Fitting a minibinder to myelin P2 protein

The target is myelin P2 protein: MSNKFLGTWKLVSSENFDDYMKALGVGLATRKLGNLAKPRVIISKKGDVITIRTESTFKNTEISFKLGQEFEETTADSRKTKSIVTLSRGSLNQVQKWDGKETTIKRKLVDGKMVEECKMKGVVCTRIYEKV

The starting design is a 74-residue minibinder: SLNLTPAERRQAFRSSLDQFRMLVRYAREIRQHMRDNRGKLSRGEVRESLRILRMLAREMVRLTRARIALLRSQ

Structure prediction before any mutation:
């Protein structure tokens, strides 16, 4: 099912990422670093464990999880979250919860590109990746 | 050691300059923000801002070295 997500993805467009980071409470310096980054996202699977690795010049992060099972995550902006990733209607849907707050990250495939939609407090950020 | 045409070398040189200018702009904006908010930023925010300024400086050095290499490959 998720085999079409597997592979290496390169960021090719980003809209509203600064506003999304601002809604998360990310300070200005960290937002500037985030806006500079043109990350690669590497999605792999071994058995039931899915790994999403994000690599950039400035920072690398990695999460590993089983669908539907809560895990702890330290985000690139240093939030410590309780996170769940589910697969529904072909989308990978990630929910991060911390300090009574919540953000969602949906990943879907559109015309061979991976579209990542991030939502926080009414702010919608769209980042588009192409397969390498 | 690079097998670039003259046009490709000029484009690489121009794009790396654009990247370098962006790093300089962002570093200036970070320093200005720290000055404008002196005493209002948490210790954690100050430390993170300084760490990021160091990372930007390292990337500026890397770009400078890459640009020198482009000049030497002619």
């Amino acid at each position: 099912m998720s085999n079409k997500f597997l592979g290496t993805w390169k960021l090719v467009s980003s809209e509203n990422f600064d506003d999304y980071m601002k809604a998360l409470g990310v300070g200005l310096a960290t937002r500037k670093l985030g806006n500079l980054a043109k990350p690669r996202v590497i999605i792999s699977k071994k058995g039931d464990v899915i790994t999403i690795r994000t690599e950039s010049t400035f920072k690398n992060t990695e999460i590993s999880f089983k669908l539907g099972q809560e895990f702890e995550e330290t985000t690139a902006d240093s939030r410590k979250t309780k996170s769940i990733v589910t697969l529904s209607r072909g989308s990978l849907n990630q929910v991060q919860k911390w300090d009574g707050k919540e953000t969602t990250i949906k990943r879907k495939l559109v015309d061979g590109k991976m579209v990542e939609e991030c939502k926080m407090k009414g702010v919608v950020c769209t980042r588009i990746y192409e397969k390498v | 050691s690079l097998n670039l045409t003259p046009a490709e070398r000029r484009q690489a040189f121009r794009s790396s300059l654009d990247q370098f200018r962006m790093l300089v702009r962002y570093a200036r904006e970070i320093r200005q923000h720290m000055r404008d908010n002196r005493g209002k930023l948490s210790r954690g925010e100050v430390r993170e801002s300084l760490r990021i300024l160091r990372m930007l400086a390292r990337e500026m050095v890397r770009l400078t070295r890459a640009r020198i290499a482009l000049l030497r490959s002619q």

The site is a helical stretch of P2 where nonpolar Leu28, Ala29, Leu33 and Leu36 mix with polar Thr30, Lys32 and Asn35. Nearby loops add Lys38, Thr57 and Phe58. The binder meets this surface with two helices.

All structures and outcomes here are computed predictions, and none has been checked by experiment. Each trial makes one swap in the current lead, the best binder design so far.

What happens if we swap Glu29 to Trp? In the binder's first helix, this glutamate lies against target Lys32 and forms a salt bridge with it.

Prediction: The variant is less likely to bind, and the model cannot place it reliably. Tryptophan has no negative charge to offer the lysine, which may explain the loss.

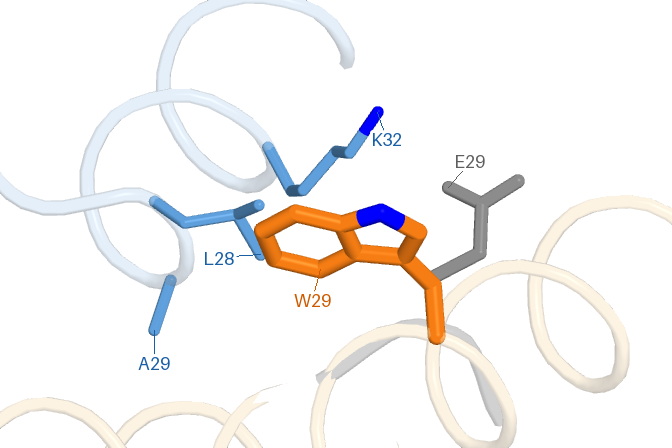
Glu29 to Trp, overlaid on the lead's pose near target Leu28, Ala29 and Lys32, with the old side chain gray, the new one orange and target residues blue. Throughout, dashed lines are the polar contacts of just the one model drawn; some don't hold up in repeat predictions, and the text doesn't count them.

How about Glu29 to Lys, reversing the charge that faces target Lys32?

Prediction: Binding is less likely, with the pose left uncertain. An attraction has probably given way to repulsion between lysines.

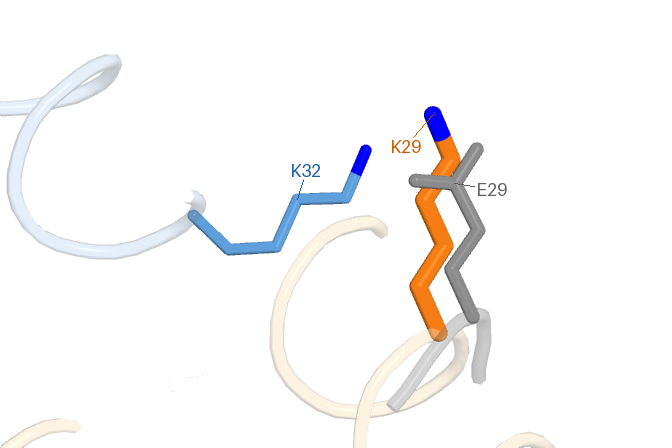
Glu29 to Lys, beside target Lys32.

What does Leu56 to Asn do? This second-helix leucine only grazes target Leu33 and Leu36.

Prediction: The model finds binding less likely and offers no dependable structure. A polar amide may be a poor neighbour for those leucines, even where contact is light.

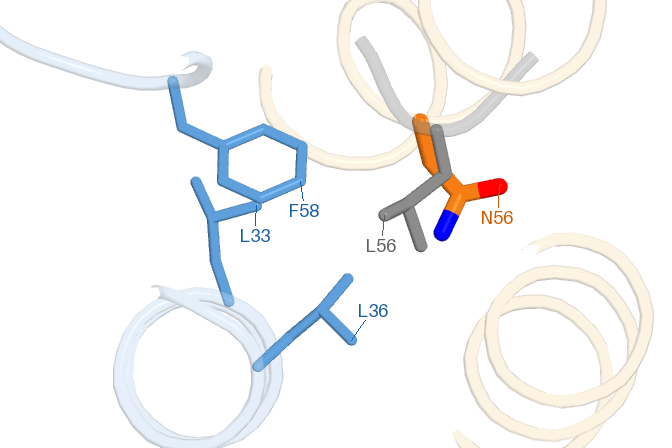
Leu56 to Asn, with target Leu33, Leu36 and Phe58.

And Glu48 to Tyr, where the second helix just reaches target Thr30?

Prediction: This design is less likely to bind, so the start remains the current lead. Its placement is unclear, and the faint original contact does little to explain the result.

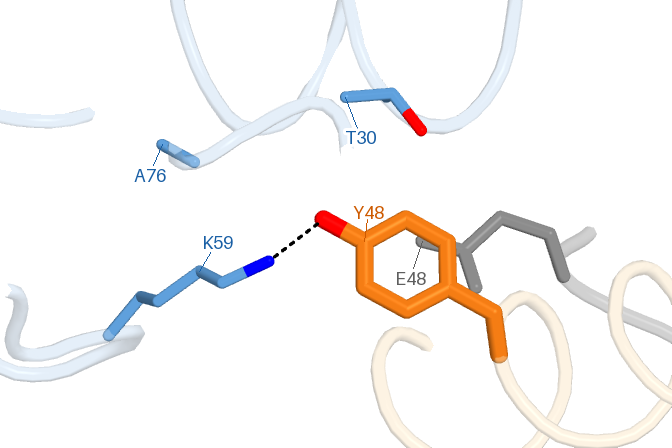
Glu48 to Tyr, with target Thr30, Lys59 and Ala76.

What comes of Ile52 to Val? This shortens a second-helix side chain that rests against target Ala29, Thr30 and Leu33.

Prediction: The variant is more likely to bind and becomes the current lead. Valine keeps the Ala29 and Leu33 contacts but leaves target Thr30, which gains a hydrogen bond with binder Glu48. Trimming one carbon may make room for that pairing.

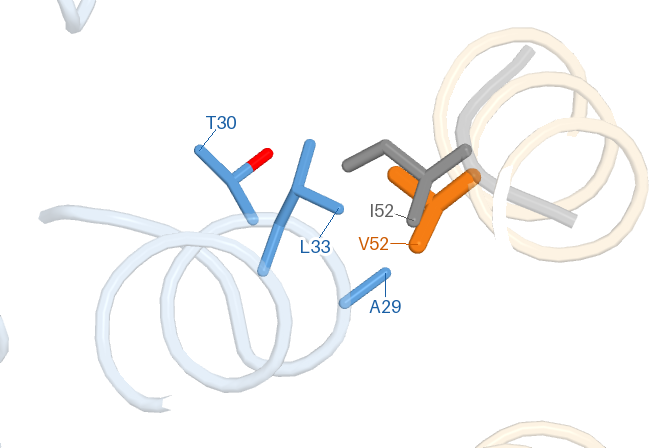
Ile52 to Val, with target Ala29, Thr30 and Leu33.

How does Tyr26 to Trp fare? The first-helix tyrosine lies across target Lys32 and Leu36.

Prediction: Binding is far less likely, and the model settles on no clear arrangement. Although tryptophan is also aromatic, its double ring may be too broad here.

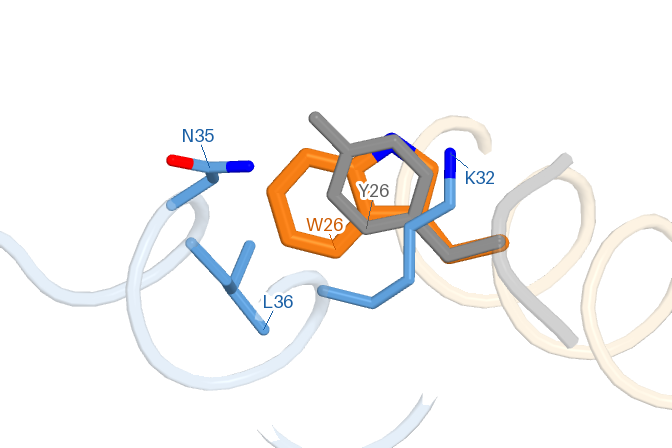
Tyr26 to Trp, with target Lys32, Asn35 and Leu36.

What if we swap Val52 to Tyr, at the contact with target Ala29 and Leu33?

Prediction: This variant is much less likely to bind and lacks a trustworthy pose. A space that favors valine over isoleucine probably cannot hold a ring.

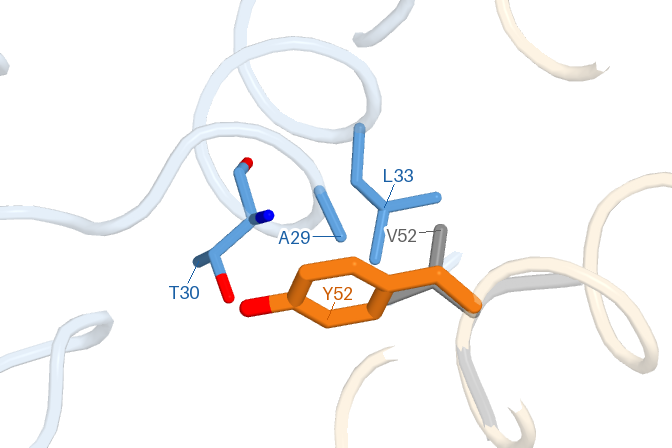
Val52 to Tyr, overlaid on the lead's pose near target Ala29, Thr30 and Leu33.

What about Ser49 to Leu? This second-helix serine brushes target Ala29.

Prediction: The modelled chance of binding drops sharply, with the complex unresolved. Serine's small size may be what lets the helices approach closely.

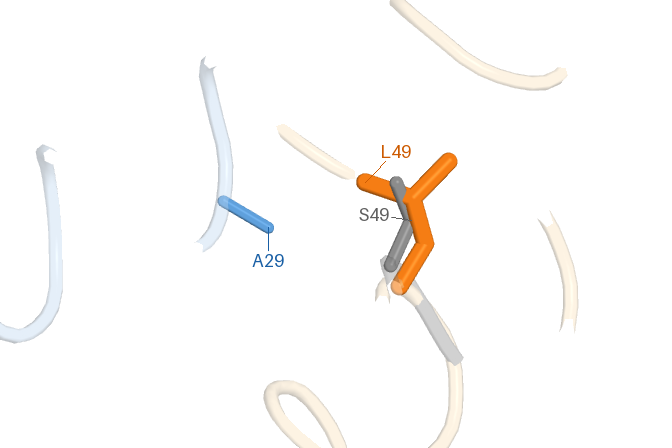
Ser49 to Leu, beside target Ala29.

How does Val52 to Met play out, with a flexible chain replacing the valine against target Ala29 and Leu33?

Prediction: Binding becomes far less likely, and no reliable fit emerges. Methionine is nonpolar too, so its length or shape is the likelier problem.

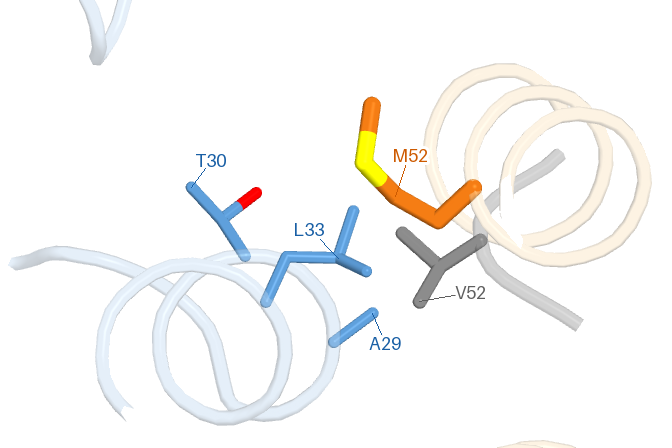
Val52 to Met, with target Ala29, Thr30 and Leu33.

What follows from Ile30 to Thr? This first-helix isoleucine sits against target Ala29 and Lys32.

Prediction: The design is much less likely to bind, and its position is uncertain. Threonine keeps the branching but is smaller and more polar, probably giving up nonpolar contact with the alanine and the lysine's carbon chain.

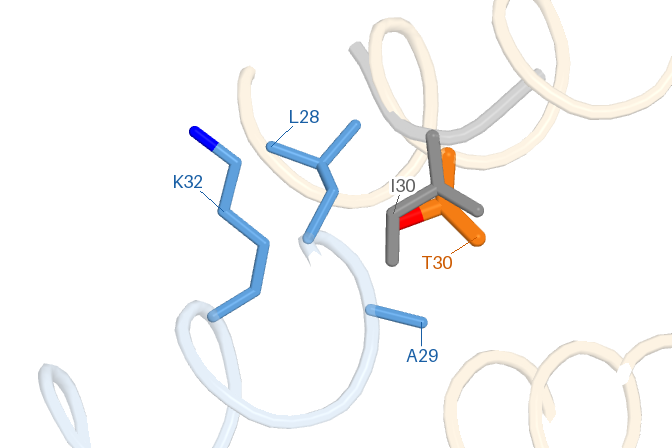
Ile30 to Thr, with target Leu28, Ala29 and Lys32.

And Tyr26 to Leu, exchanging the ring over target Lys32 and Leu36 for a branched chain?

Prediction: By the model, binding is less likely. Leucine still touches both residues. Elsewhere, binder Leu56 gains contact with target Phe58, while binder Leu23 loses target Leu36. This suggests that the ring helps set how the binder sits.

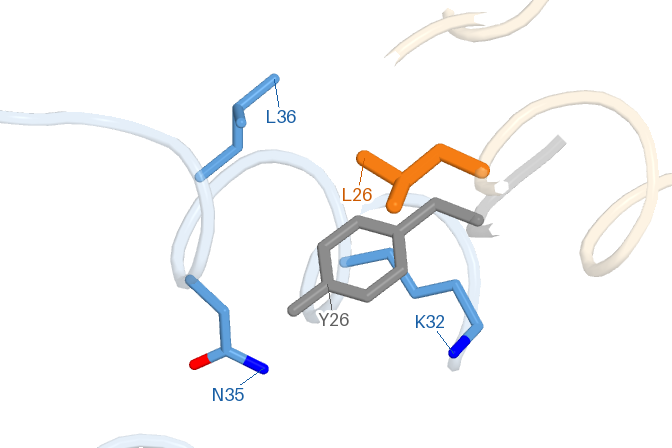
Tyr26 to Leu, with target Lys32, Asn35 and Leu36.

What does Ile30 to Arg do at the contact with target Ala29 and Lys32?

Prediction: It makes binding far less likely, without a convincing pose. A long, positive side chain probably suits neither the nonpolar contact nor the neighbouring lysine.

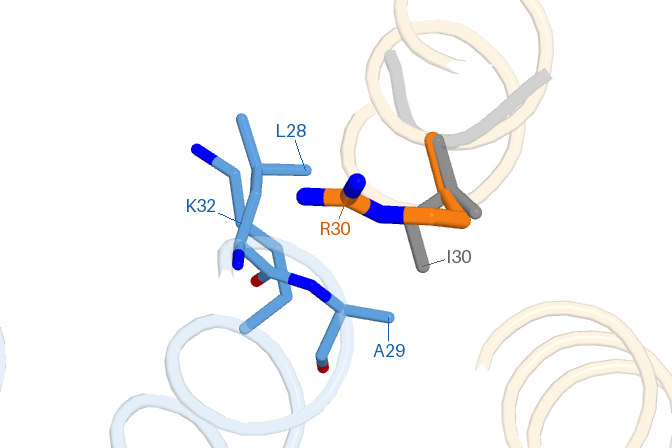
Ile30 to Arg, overlaid on the lead's pose near target Leu28, Ala29 and Lys32.

How about Ser49 to Trp, where serine lightly meets target Ala29?

Prediction: The variant is much less likely to bind, and the model cannot seat it with confidence. As with leucine, crowding is a plausible cause.

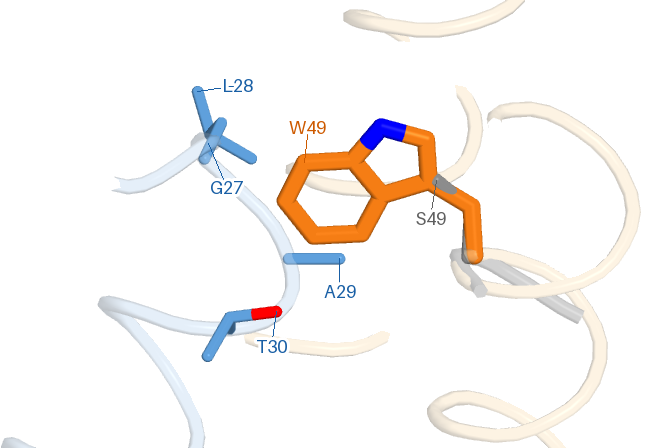
Ser49 to Trp, overlaid on the lead's pose near target Gly27, Leu28, Ala29 and Thr30.

What does Glu29 to Trp do now that the binder carries Val52? It again replaces the salt-bridge partner of target Lys32.

Prediction: Binding is far less likely than for the current lead, and the pose is again doubtful. The charge pair seems to matter in both backgrounds.

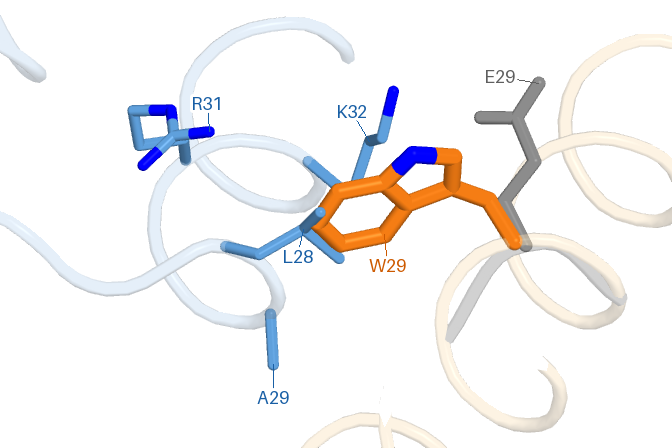
Glu29 to Trp, overlaid on the lead's pose near target Leu28, Ala29, Arg31 and Lys32.

What if we swap Tyr26 to Arg, where the ring meets target Lys32 and Leu36?

Prediction: The model makes binding much less likely and finds no firm placement. Arginine may repel the lysine while covering the leucine poorly.

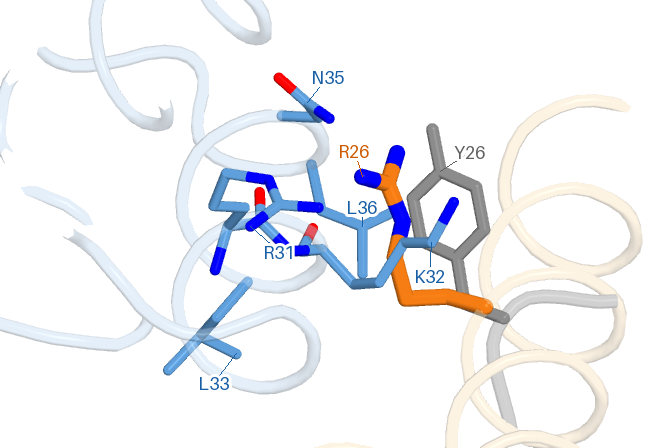
Tyr26 to Arg, overlaid on the lead's pose near target Arg31, Lys32, Leu33, Asn35 and Leu36.

How does Met22 to Arg fare? This first-helix methionine leans on target Leu36.

Prediction: Binding is more likely, and Arg22 joins Val52 in the current lead. Arginine keeps the Leu36 contact, presumably through its carbon chain, but brings a positive charge near target Lys38. These contacts do not explain the gain.

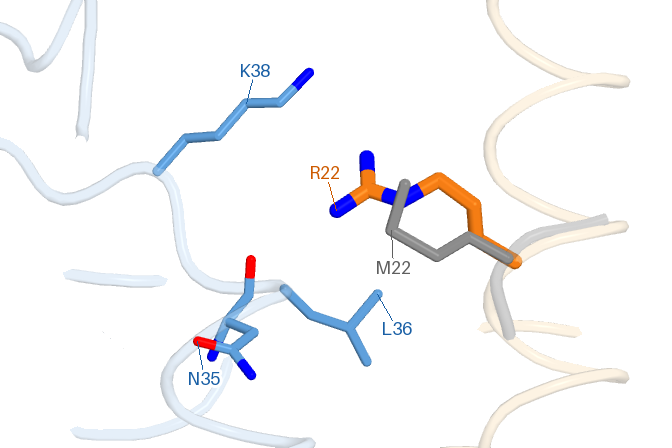
Met22 to Arg, with target Asn35, Leu36 and Lys38.

What about Met55 to Ile? From the second helix, this methionine touches target Leu33 and Phe58.

Prediction: This design is more likely to bind, so the swap is carried forward. Isoleucine has the same partners, and being stiffer, it may give up less freedom when it settles against them.

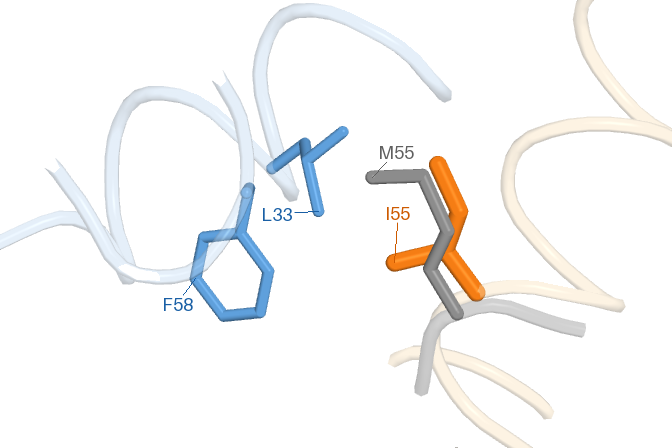
Met55 to Ile, with target Leu33 and Phe58.

What comes of Leu23 to Ala, which shortens a first-helix side chain resting on target Leu36?

Prediction: The variant is more likely to bind and becomes the current lead. Alanine hardly reaches Leu36, but binder Gln19 now hydrogen-bonds to that residue's backbone and lies against target Lys38. Binder Tyr26 also gains contact with target Asn35. Less bulk may let this part of the helix sit closer.

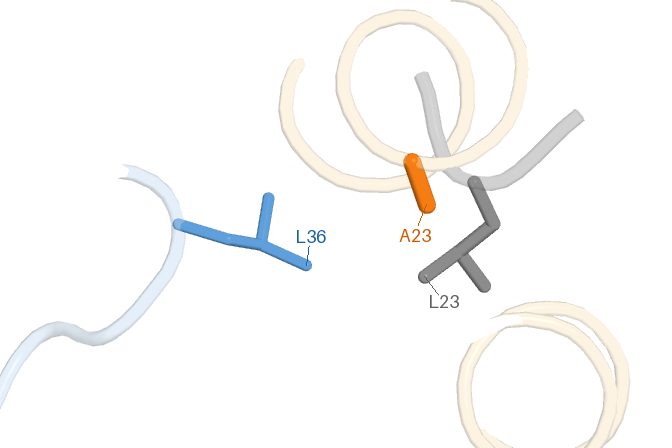
Leu23 to Ala, beside target Leu36.

The best design overall combines Ile52 to Val, Met22 to Arg, Met55 to Ile and Leu23 to Ala. By the model, it is far more likely to bind than the start. Its interface is confidently predicted and includes a hydrogen bond from binder Arg22 to the backbone of target Asn35.

Its sequence is: SLNLTPAERRQAFRSSLDQFRRAVRYAREIRQHMRDNRGKLSRGEVRESLRVLRILAREMVRLTRARIALLRSQ

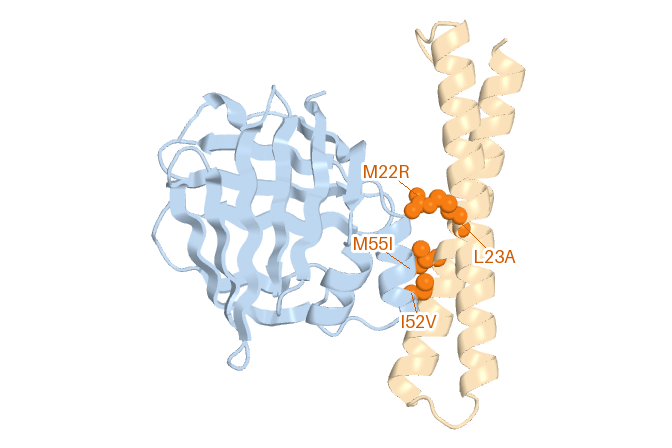
The whole final complex, with the target pale blue, the binder pale orange and side chains that differ from the start shown as orange spheres.

So what does P2 want from a binder? Over target Ala29, Leu33 and Phe58, the predictions favor compact, branched, nonpolar side chains, supplied here by Ile30, Val52, Ile55 and Leu56. Around target Lys32, they favor the negative charge of binder Glu29 and the ring of binder Tyr26, which also covers target Asn35 and Leu36. Small residues are preferred at binder positions 23 and 49.

At the edges, the favored design makes hydrogen bonds through Gln19, Arg22 and Glu48, while its His33 and Glu59 rest against target Leu28 and Phe58, respectively. The predictions argue against added bulk at binder positions 49 and 52, polar replacements at 30 and 56, tyrosine at 48, and positive charges facing target Lys32 from positions 26, 29 or 30.